The target is 60S ribosomal protein L27 from flowering plants (Mesangiospermae).

Target sequence: MVKFLKPNKAVIVLQGRYAGRKAVIIRAFDDGTRDRAYGHCLVAGIKKYPAKVIRKDSAKKTAKKSRVKAFIKLVNYRHLMPTRYTLDVDLKDVVTIDSLQSKDKKVSAAKETKKRFEERFKTGKNRWFFTKLRF

Starting minibinder sequence: GEEEEEEYERLLDEVDDLMEEAGFDSKKSEKNFKEFKKELEKVTDERDRLWELILKAPKKDQDKYYIQLLRLYIKVLKEFLKEKKKEEKQ

Predicted complex (target, then binder):
């Protein structure tokens, strides 16, 4: 059965520092964990969105506009709004619970997530995800 | 079931349509989202109740609660859009 908070589902974060930001679910913990007794998701999201890139842009201008900043966070189910979109960027090997254990691991995982988001953005796929929410 | 799956997908399309309709001046985007959150906070008790039902219910019954949760979000989006349209006409 379809559950709207599954891996690869794109969601909008509703609360916290990154409220209003688009994110993708990496892993869901329906029954919670020892540290968090409520349903929550490990998500990777967009901290800073890329600018629009057109074919006339030089390689240098394209690279500058294509920069993305990412965040990684555990978010309560209640603070995620599902969308119809999915994002199949493979992040399971990079974004894990262990990635959140220290500042160094968070920075490393966010840096790799940034690279993979930038690669996907440059293909032109998943444009909705890389576009700032226009509420 | 498959009927519930189809309704779920239709409701997600409606959410996307409502968010696209809300296409506001990007300068006000953060303010507008904060106002949407205020409307969402008015239904916190019902959202939390639906999540408890989803997490405790037998798998067979979970889809109907997911659908109710999506309808709750749609109601909040529609109410938010009504308020924004009134402000624009003033």
């Amino acid at each position: 059965m379809v559950k709207f908070l599954k891996p690869n589902k794109a969601v909008i974060v509703l609360q916290g520092r990154y409220a209003g930001r688009k994110a993708v679910i990496i892993r869901a913990f329906d029954d919670g964990t020892r540290d968090r007794a409520y349903g929550h998701c490990l998500v990777a999201g967009i901290k800073k969105y890329p600018a629009k890139v057109i074919r006339k842009d030089s390689a240098k201008k394209t690279a500058k506009k294509s920069r993305v900043k990412a965040f990684i966070k555990l978010v309560n189910y209640r603070h995620l709004m599902p969308t119809r979109y999915t994002l199949d960027v493979d992040l399971k090997d990079v974004v894990t619970i262990d990635s959140l254990q220290s500042k160094d691991k968070k920075v490393s995982a966010a840096k790799e997530t940034k690279k993979r988001f930038e690669e996907r953005f440059k293909t032109g796929k998943n444009r909705w995800f890389f576009t700032k929410l226009r509420f | 079931g498959e009927e519930e799956e189809e309704e779920y997908e239709r409701l997600l399309d409606e959410v996307d349509d409502l968010m696209e309709e809300a296409g506001f001046d990007s300068k006000k985007s953060e303010k507008n989202f904060k106002e949407f959150k205020k409307e969402l906070e008015k239904v916190t008790d019902e959202r939390d109740r639906l999540w408890e039902l989803i997490l405790k219910a037998p798998k067979k019954d979970q889809d109907k609660y997911y659908i109710q949760l999506l309808r709750l979000y749609i109601k909040v989006l529609k109410e938010f859009l009504k308020e924004k349209k009134k402000e624009e006409k003033q």

All structures and binding outcomes here are computer predictions, not measurements.

## Step 1: D63R

Q: Does the binder mutation D63R leave less predicted affinity than the starting design, our first reference?

A: Yes, it is predicted to retain less. Binder D63, in helix 3, has no steady target contact, and the mutant cannot be placed reliably. Repulsion from nearby target K3 is possible, but the contacts cannot establish the cause.

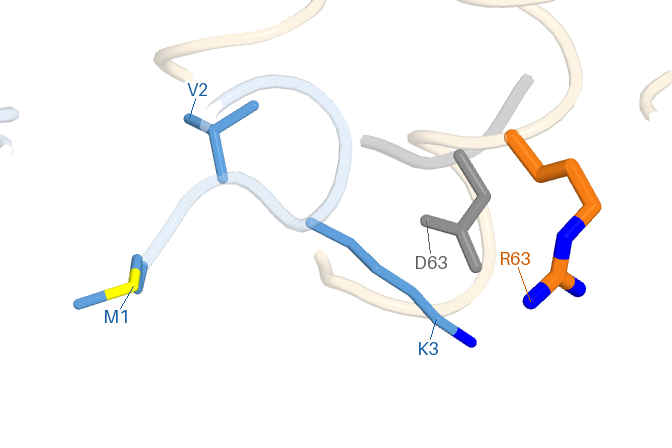
D63R is shown near target M1, V2 and K3, with the old side chain gray, the new one orange and target residues blue. Each close-up shows one of several predicted models, with close polar atoms joined by dashes; the text follows the consensus of the predictions, so the two can differ.

## Step 2: R47T

Q: Does R47T make the modelled binder stick better?

A: No, predicted binding stays roughly where it was. In helix 2, binder R47 rests against target R78 and hydrogen-bonds to its backbone. Threonine does neither, and binder D48 also stops packing there, so these contacts appear dispensable. The reference is unchanged.

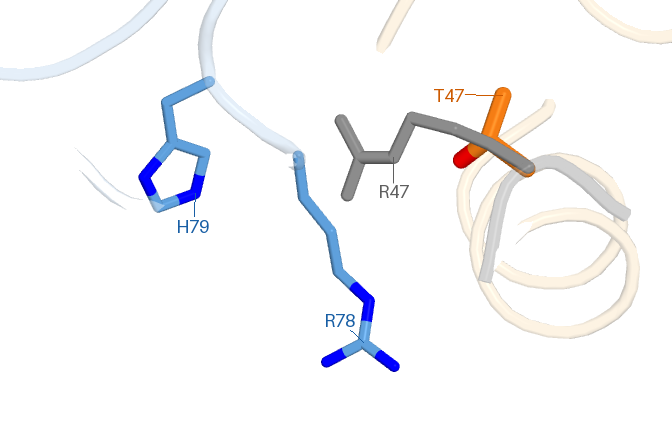
R47T is shown with target R78 and H79.

## Step 3: D16T

Q: Suppose D16T were present. Would we expect a poorer binder?

A: No, a better one is predicted, and it becomes the reference. Binder D16, in helix 1, forms a salt bridge with target R84 and a hydrogen bond with target Y85. Threonine trades these for a hydrogen bond to the R84 backbone while still packing against both residues.

Binder D17 gains a salt bridge to target R84, binder D13 exchanges its own for a backbone hydrogen bond, and binder M19 reaches target T83. This rearrangement may outweigh the hydrogen bonds lost at binder S29 and N32.

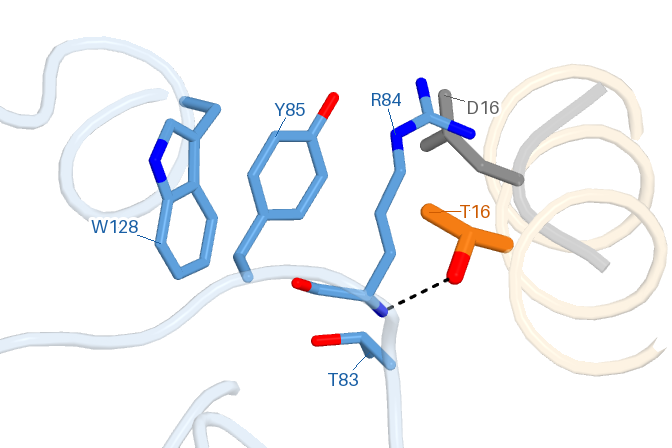
D16T is shown with target T83, R84, Y85 and W128.

## Step 4: E5N, E20K, Y66R

Q: I only have budget for predicted improvements. Do E5N, E20K and Y66R together qualify?

A: They don't; predicted binding goes down. In helix 1, binder K20 still hydrogen-bonds to target Y85, but replaces a salt bridge to target R84 with a close pair of positive charges. Binder N5 loses a hydrogen bond to the target M1 backbone, while R66 keeps the packing against target V2 and F4. Repulsion is a plausible cause, though no mutation is tested alone.

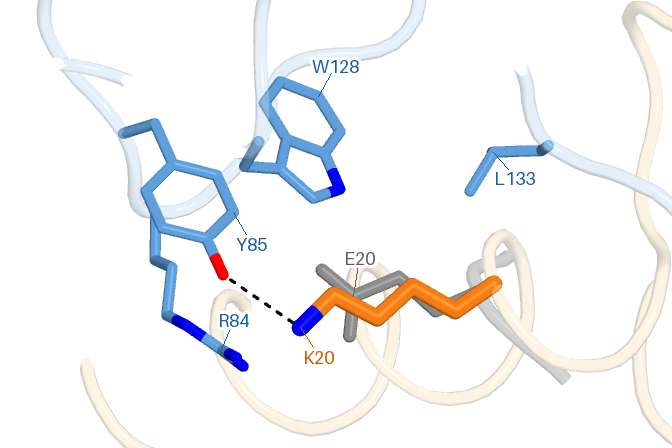
E20K is shown with target R84, Y85, W128 and L133.

## Step 5: K37Q

Q: Would swapping the reference for the K37Q variant improve our hit?

A: Yes, it is a predicted improvement and becomes the reference. Binder K37, in helix 2, hydrogen-bonds to target Q15, whereas glutamine bonds to the backbone of target L14. Binder F80 also gains contact with target F135. A neutral amide may suit this loop better than a long, charged side chain.

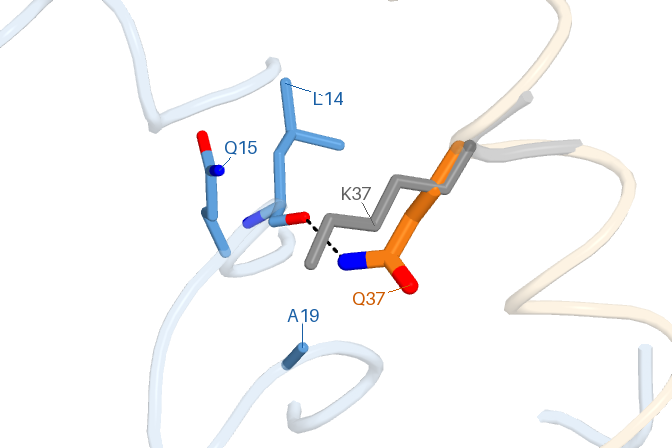
K37Q is shown with target L14, Q15 and A19.

## Step 6: N32I

Q: Does N32I hurt predicted binding?

A: Yes, it is predicted to hurt. Binder N32, in helix 2, touches F135, the target's last residue, and hydrogen-bonds to its backbone. Isoleucine's side chain cannot make that bond and finds no lasting contact, while binder F80 also loses F135. The polar amide probably helps hold the target's tail, and it stays.

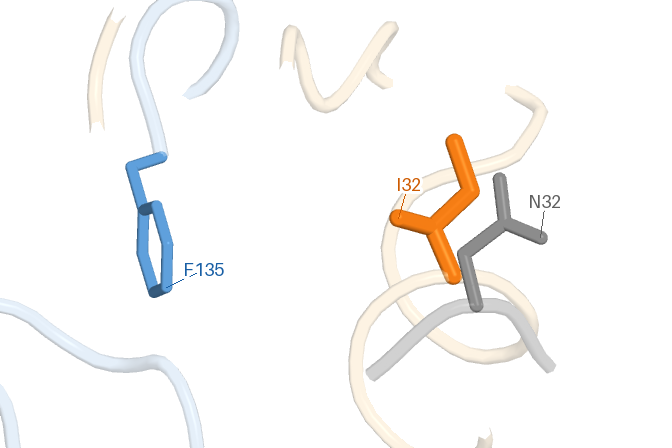
N32I is shown with target F135.

## Step 7: L12W, D17E, K59P

Q: Does the variant with L12W, D17E and K59P retain less predicted affinity than the reference?

A: Yes, its computed affinity is lower, and it is set aside. Binder L12, in helix 1, lies against target P82, T83 and R84. The bulkier tryptophan leaves P82 and reaches target M81 and Y85. Binder E17 loses the salt bridge to target R84 despite keeping its charge, and binder position 59 only grazes target M1 either way. The individual effects cannot be separated.

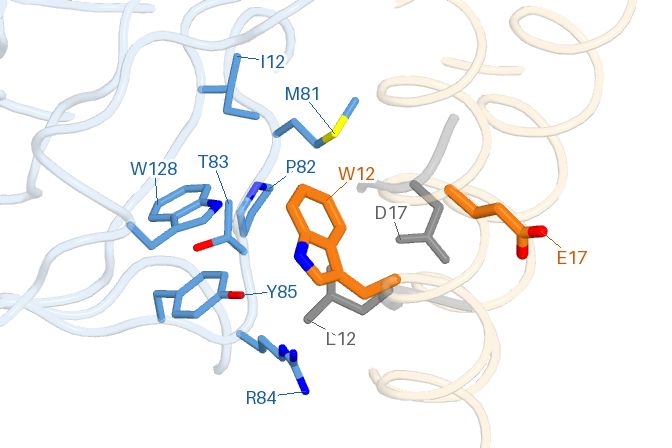
L12W and D17E are shown near target M81 through Y85, with the old binder laid onto the new pose.

## Step 8: L12R, L55Q, Q62L

Q: Do L12R, L55Q and Q62L make the modelled binder stick better?

A: No, predicted binding is worse, so the reference stands. The binder shifts, and its R12 hydrogen-bonds to target Y85 and the F135 backbone, leaving the patch that leucine covers. Binder Q55 only brushes target Y77, where leucine packs, and binder position 62 remains without a steady partner. Replacing nonpolar contacts with polar groups may unseat the binder.

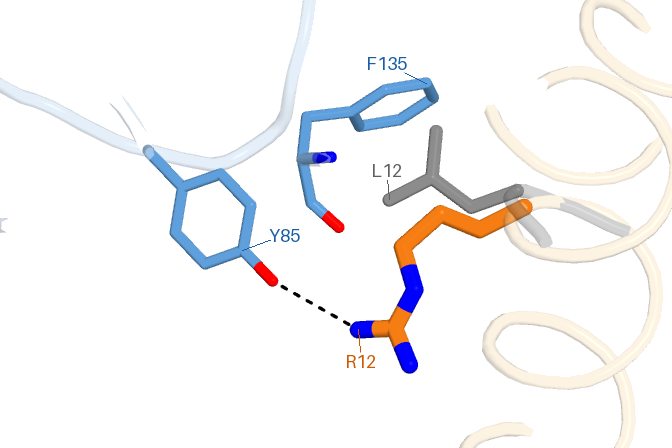
L12R is shown with target Y85 and F135, with the old binder laid onto the new pose.

## Step 9: Y8E, G23A, S26A

Q: Suppose Y8E, G23A and S26A were present. Would we expect a poorer binder?

A: No, it is predicted to be about as good, and the reference stays. Binder position 8 trades aromatic packing against target F4 for a salt bridge to target K3. Binder A23 gains packing against target L133, R134 and F135, and A26 keeps contact with target R134. Elsewhere, binder L70 loses target F4. Gains and losses may cancel.

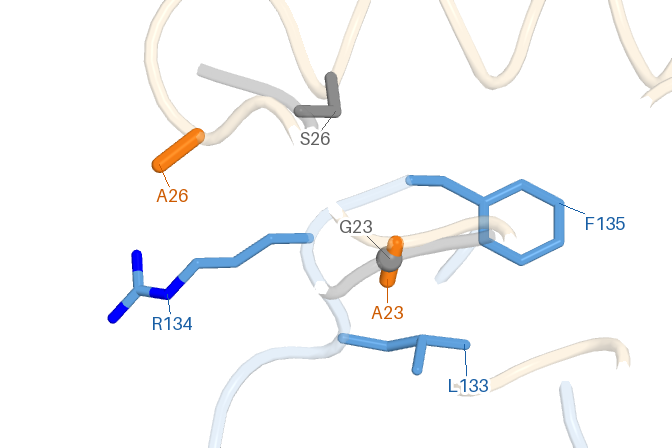
G23A and S26A are shown with target L133, R134 and F135.

## Step 10: E52F

Q: If only predicted gains earn a place in the budget, does E52F qualify?

A: It doesn't; predicted binding is flat. Binder E52, in helix 2, only skims target R78, and phenylalanine finds no steady partner. Binder D48 again loses its packing against R78 at no evident cost. The ring appears to have no target surface to cover.

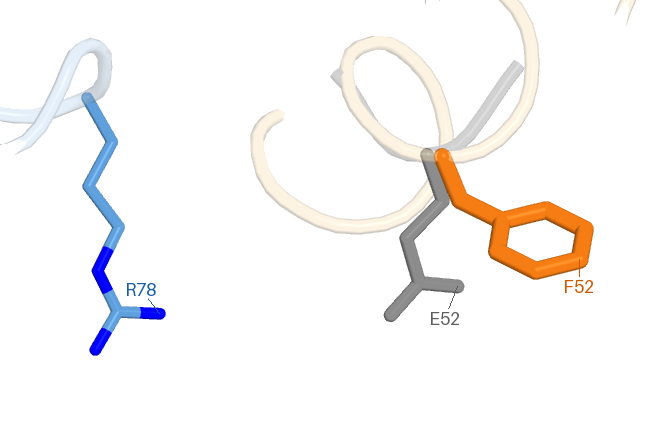
E52F is shown with target R78.

## Step 11: L40R

Q: Would replacing the reference with the L40R variant improve our hit?

A: No, it is a predicted setback. Binder R40, in helix 2, keeps leucine's contact with target L14 and adds a hydrogen bond to the target R78 backbone. However, binder R47 now lies near the like charge of R78, and binder A22 and S29 lose packing against the target's tail. These costs may outweigh the new bond.

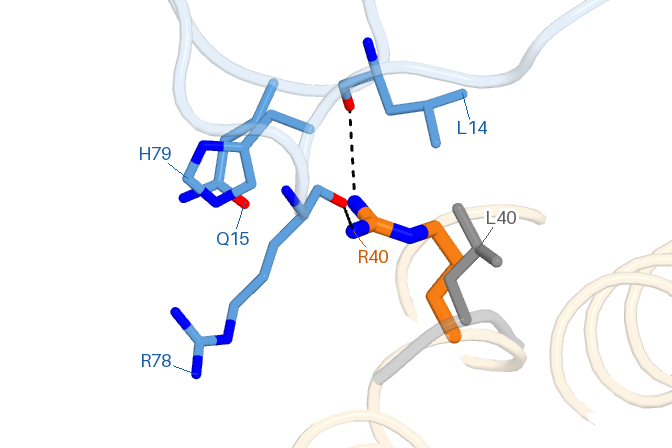
L40R is shown with target L14, Q15, R78 and H79.

## Step 12: L12T

Q: Does L12T hurt the modelled binding?

A: Yes, predicted binding weakens, so leucine stays. Binder T12 still touches target T83 and R84 but no longer reaches P82. A shorter, more polar side chain probably fills this site less well.

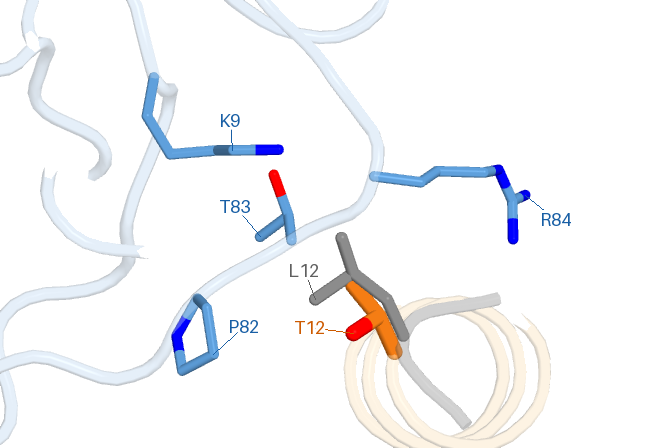
L12T is shown with target K9, P82, T83 and R84.

## Step 13: V15Y

Q: Does the V15Y variant retain less predicted affinity than the reference?

A: Yes, it is predicted to retain far less, and valine stays. Binder V15, in helix 1, sits against target M81. Tyrosine keeps that contact and adds packing and a backbone hydrogen bond at target P82, but binder L12 loses P82 and binder S29 loses packing against target F135. The large ring may disturb its neighbours' fit, though the contacts do not explain so large a drop.

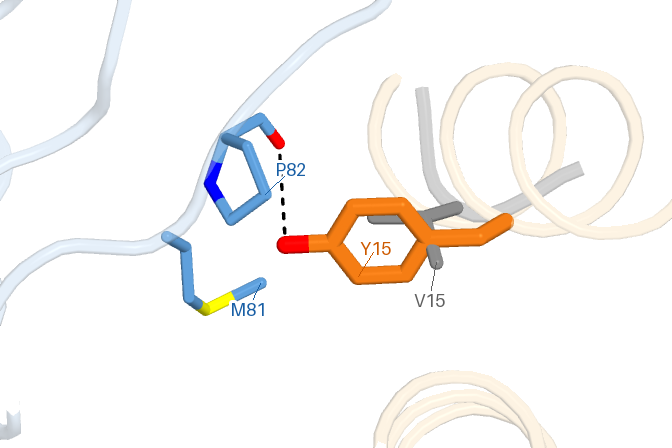
V15Y is shown with target M81 and P82.

## Step 14: L12Y

Q: Is L12Y expected to make the binder stick better?

A: No, predicted binding is far worse, and the mutation is dropped. Binder Y12 keeps all of leucine's partners and adds hydrogen bonds to target K9 and the T83 backbone, so the contacts alone do not explain the loss. Taken with the threonine variant and the combinations containing tryptophan or arginine, this suggests a site suited to a medium-sized nonpolar side chain.

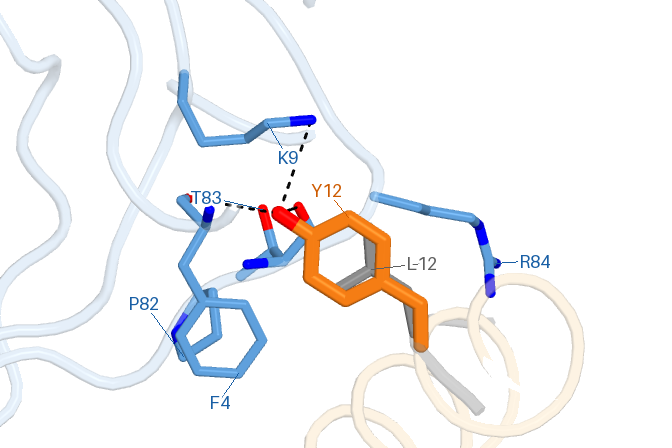
L12Y is shown with target F4, K9, P82, T83 and R84.

## Step 15: R47E

Q: Suppose R47E were present. Would the predicted binding be poorer?

A: Yes, it is computed to be far poorer, so arginine stays. Binder E47 loses the hydrogen bond to the target R78 backbone and hardly meets that residue. Binder D48 and L70 lose packing against target R78 and F4, respectively.

Threonine gives up the same R78 contacts harmlessly in step 2, although in an earlier reference. The trouble may therefore be the added negative charge, perhaps because it sits beside binder D48.

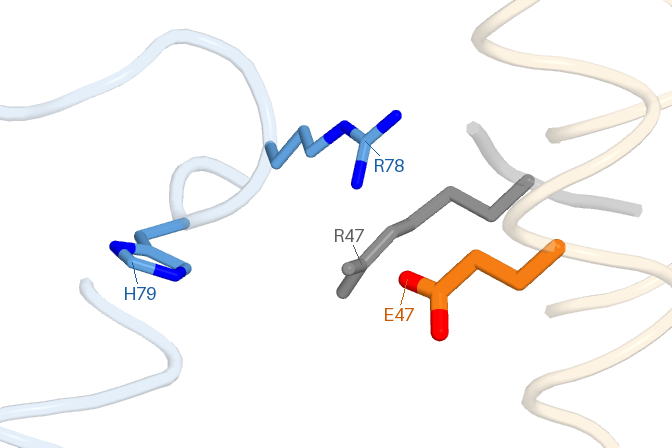
R47E is shown with target R78 and H79.

## Step 16: L69V

Q: My budget covers only variants expected to bind better. Does L69V qualify?

A: It doesn't; predicted binding is flat. In helix 3, the smaller binder V69 still meets target F4. Binder Y8 gains a hydrogen bond to the F4 backbone and binder K59 a salt bridge to target D31, while binder W51 loses target V2 and L5. Either aliphatic side chain seems adequate.

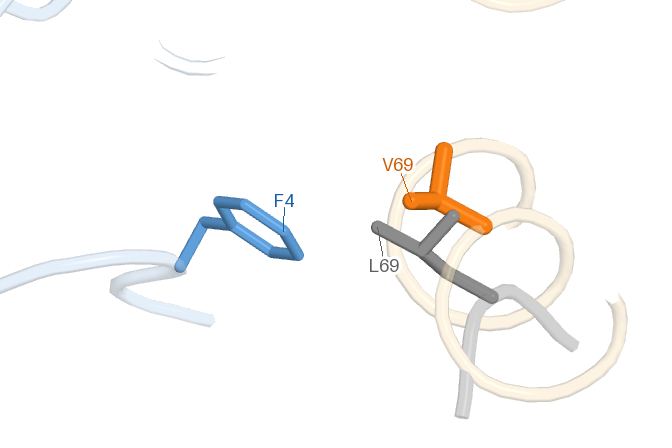
L69V is shown with target F4.

## Step 17: F24R, Y73E, L77F

Q: Would swapping the reference for the variant with F24R, Y73E and L77F improve our hit?

A: Yes, it is a predicted improvement and becomes the reference. In helix 3, binder F77 packs against target M81, which leucine only grazes, and E73 keeps tyrosine's contact with that residue. Binder loop position 24 stays at the fringe of target R134.

Binder M19 gains target L133 and binder S29 bonds to the target F135 backbone, while binder L12, V15 and F33 lose some packing. Better coverage of the methionine by an aromatic ring may help, but the credit belongs to the mutations as a set.

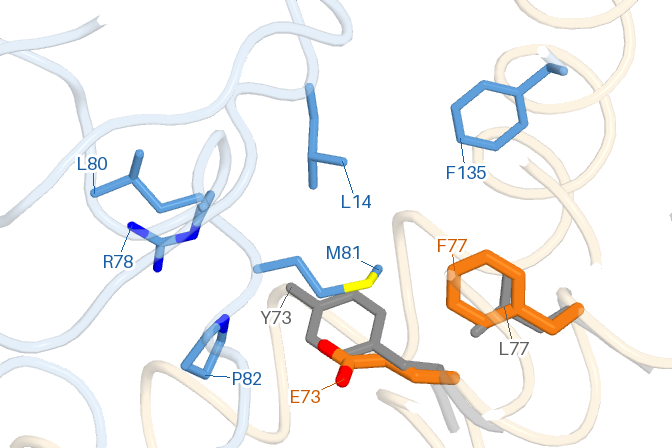
Y73E and L77F are shown with target L14, R78, L80, M81, P82 and F135.

## Step 18: M19L, K27G, K38R

Q: Do M19L, K27G and K38R hurt predicted binding?

A: Yes, the predicted loss is large, and the reference stands. Binder M19, in helix 1, spans target I12, M81, T83 and L133. Leucine gives up M81 and T83 and picks up target F135. Binder positions 27 and 38 have no steady target contact before or after. Branched leucine may fit less well than flexible methionine, but glycine could also loosen the binder's loop.

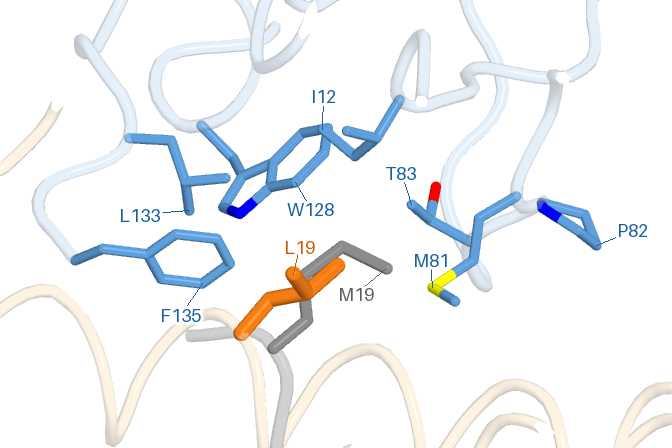
M19L is shown with target I12, M81, T83, L133 and F135.

## The resulting design

The best design is the reference from step 17, carrying D16T, F24R, K37Q, Y73E and L77F. It is predicted to bind far better than the start, with a confidently modelled interface.

Final sequence: GEEEEEEYERLLDEVTDLMEEAGRDSKKSEKNFKEFQKELEKVTDERDRLWELILKAPKKDQDKYYIQLLRLEIKVFKEFLKEKKKEEKQ

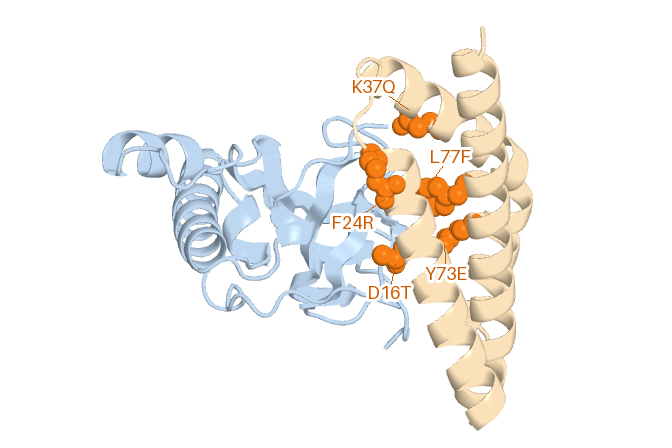
The final complex is shown with the target pale blue, the binder pale orange and side chains that differ from the start as orange spheres.

## What this target wants from a binder

Along target M81 to Y85, the predictions favor moderately sized side chains on binder helix 1: leucine at 12, valine at 15, threonine at 16 and, less certainly, methionine at 19. Acidic binder D17 and E20 complement target R84, although neither is tested alone. Binder E73 and F77 meet target M81 and are favored as a set with binder R24.

Against exposed target backbone, the predictions favor neutral amides: binder N32 at target F135 and binder Q37 at target L14. Nonpolar packing surrounds these bonds, with binder F33, F36 and F80 on target F135 and binder L40 on target L14. Binder Y8, W51, Y66, L69 and L70 cover target F4, with valine tolerated at 69.

The predictions argue most strongly against tyrosine at binder 12 or 15, glutamate at 47, and the combination of M19L, K27G and K38R. They also disfavor threonine at 12, isoleucine at 32 and arginine at 40 or 63. Suitable size and charge appear to matter more than extra contacts, since several variants add hydrogen bonds and still lose predicted affinity.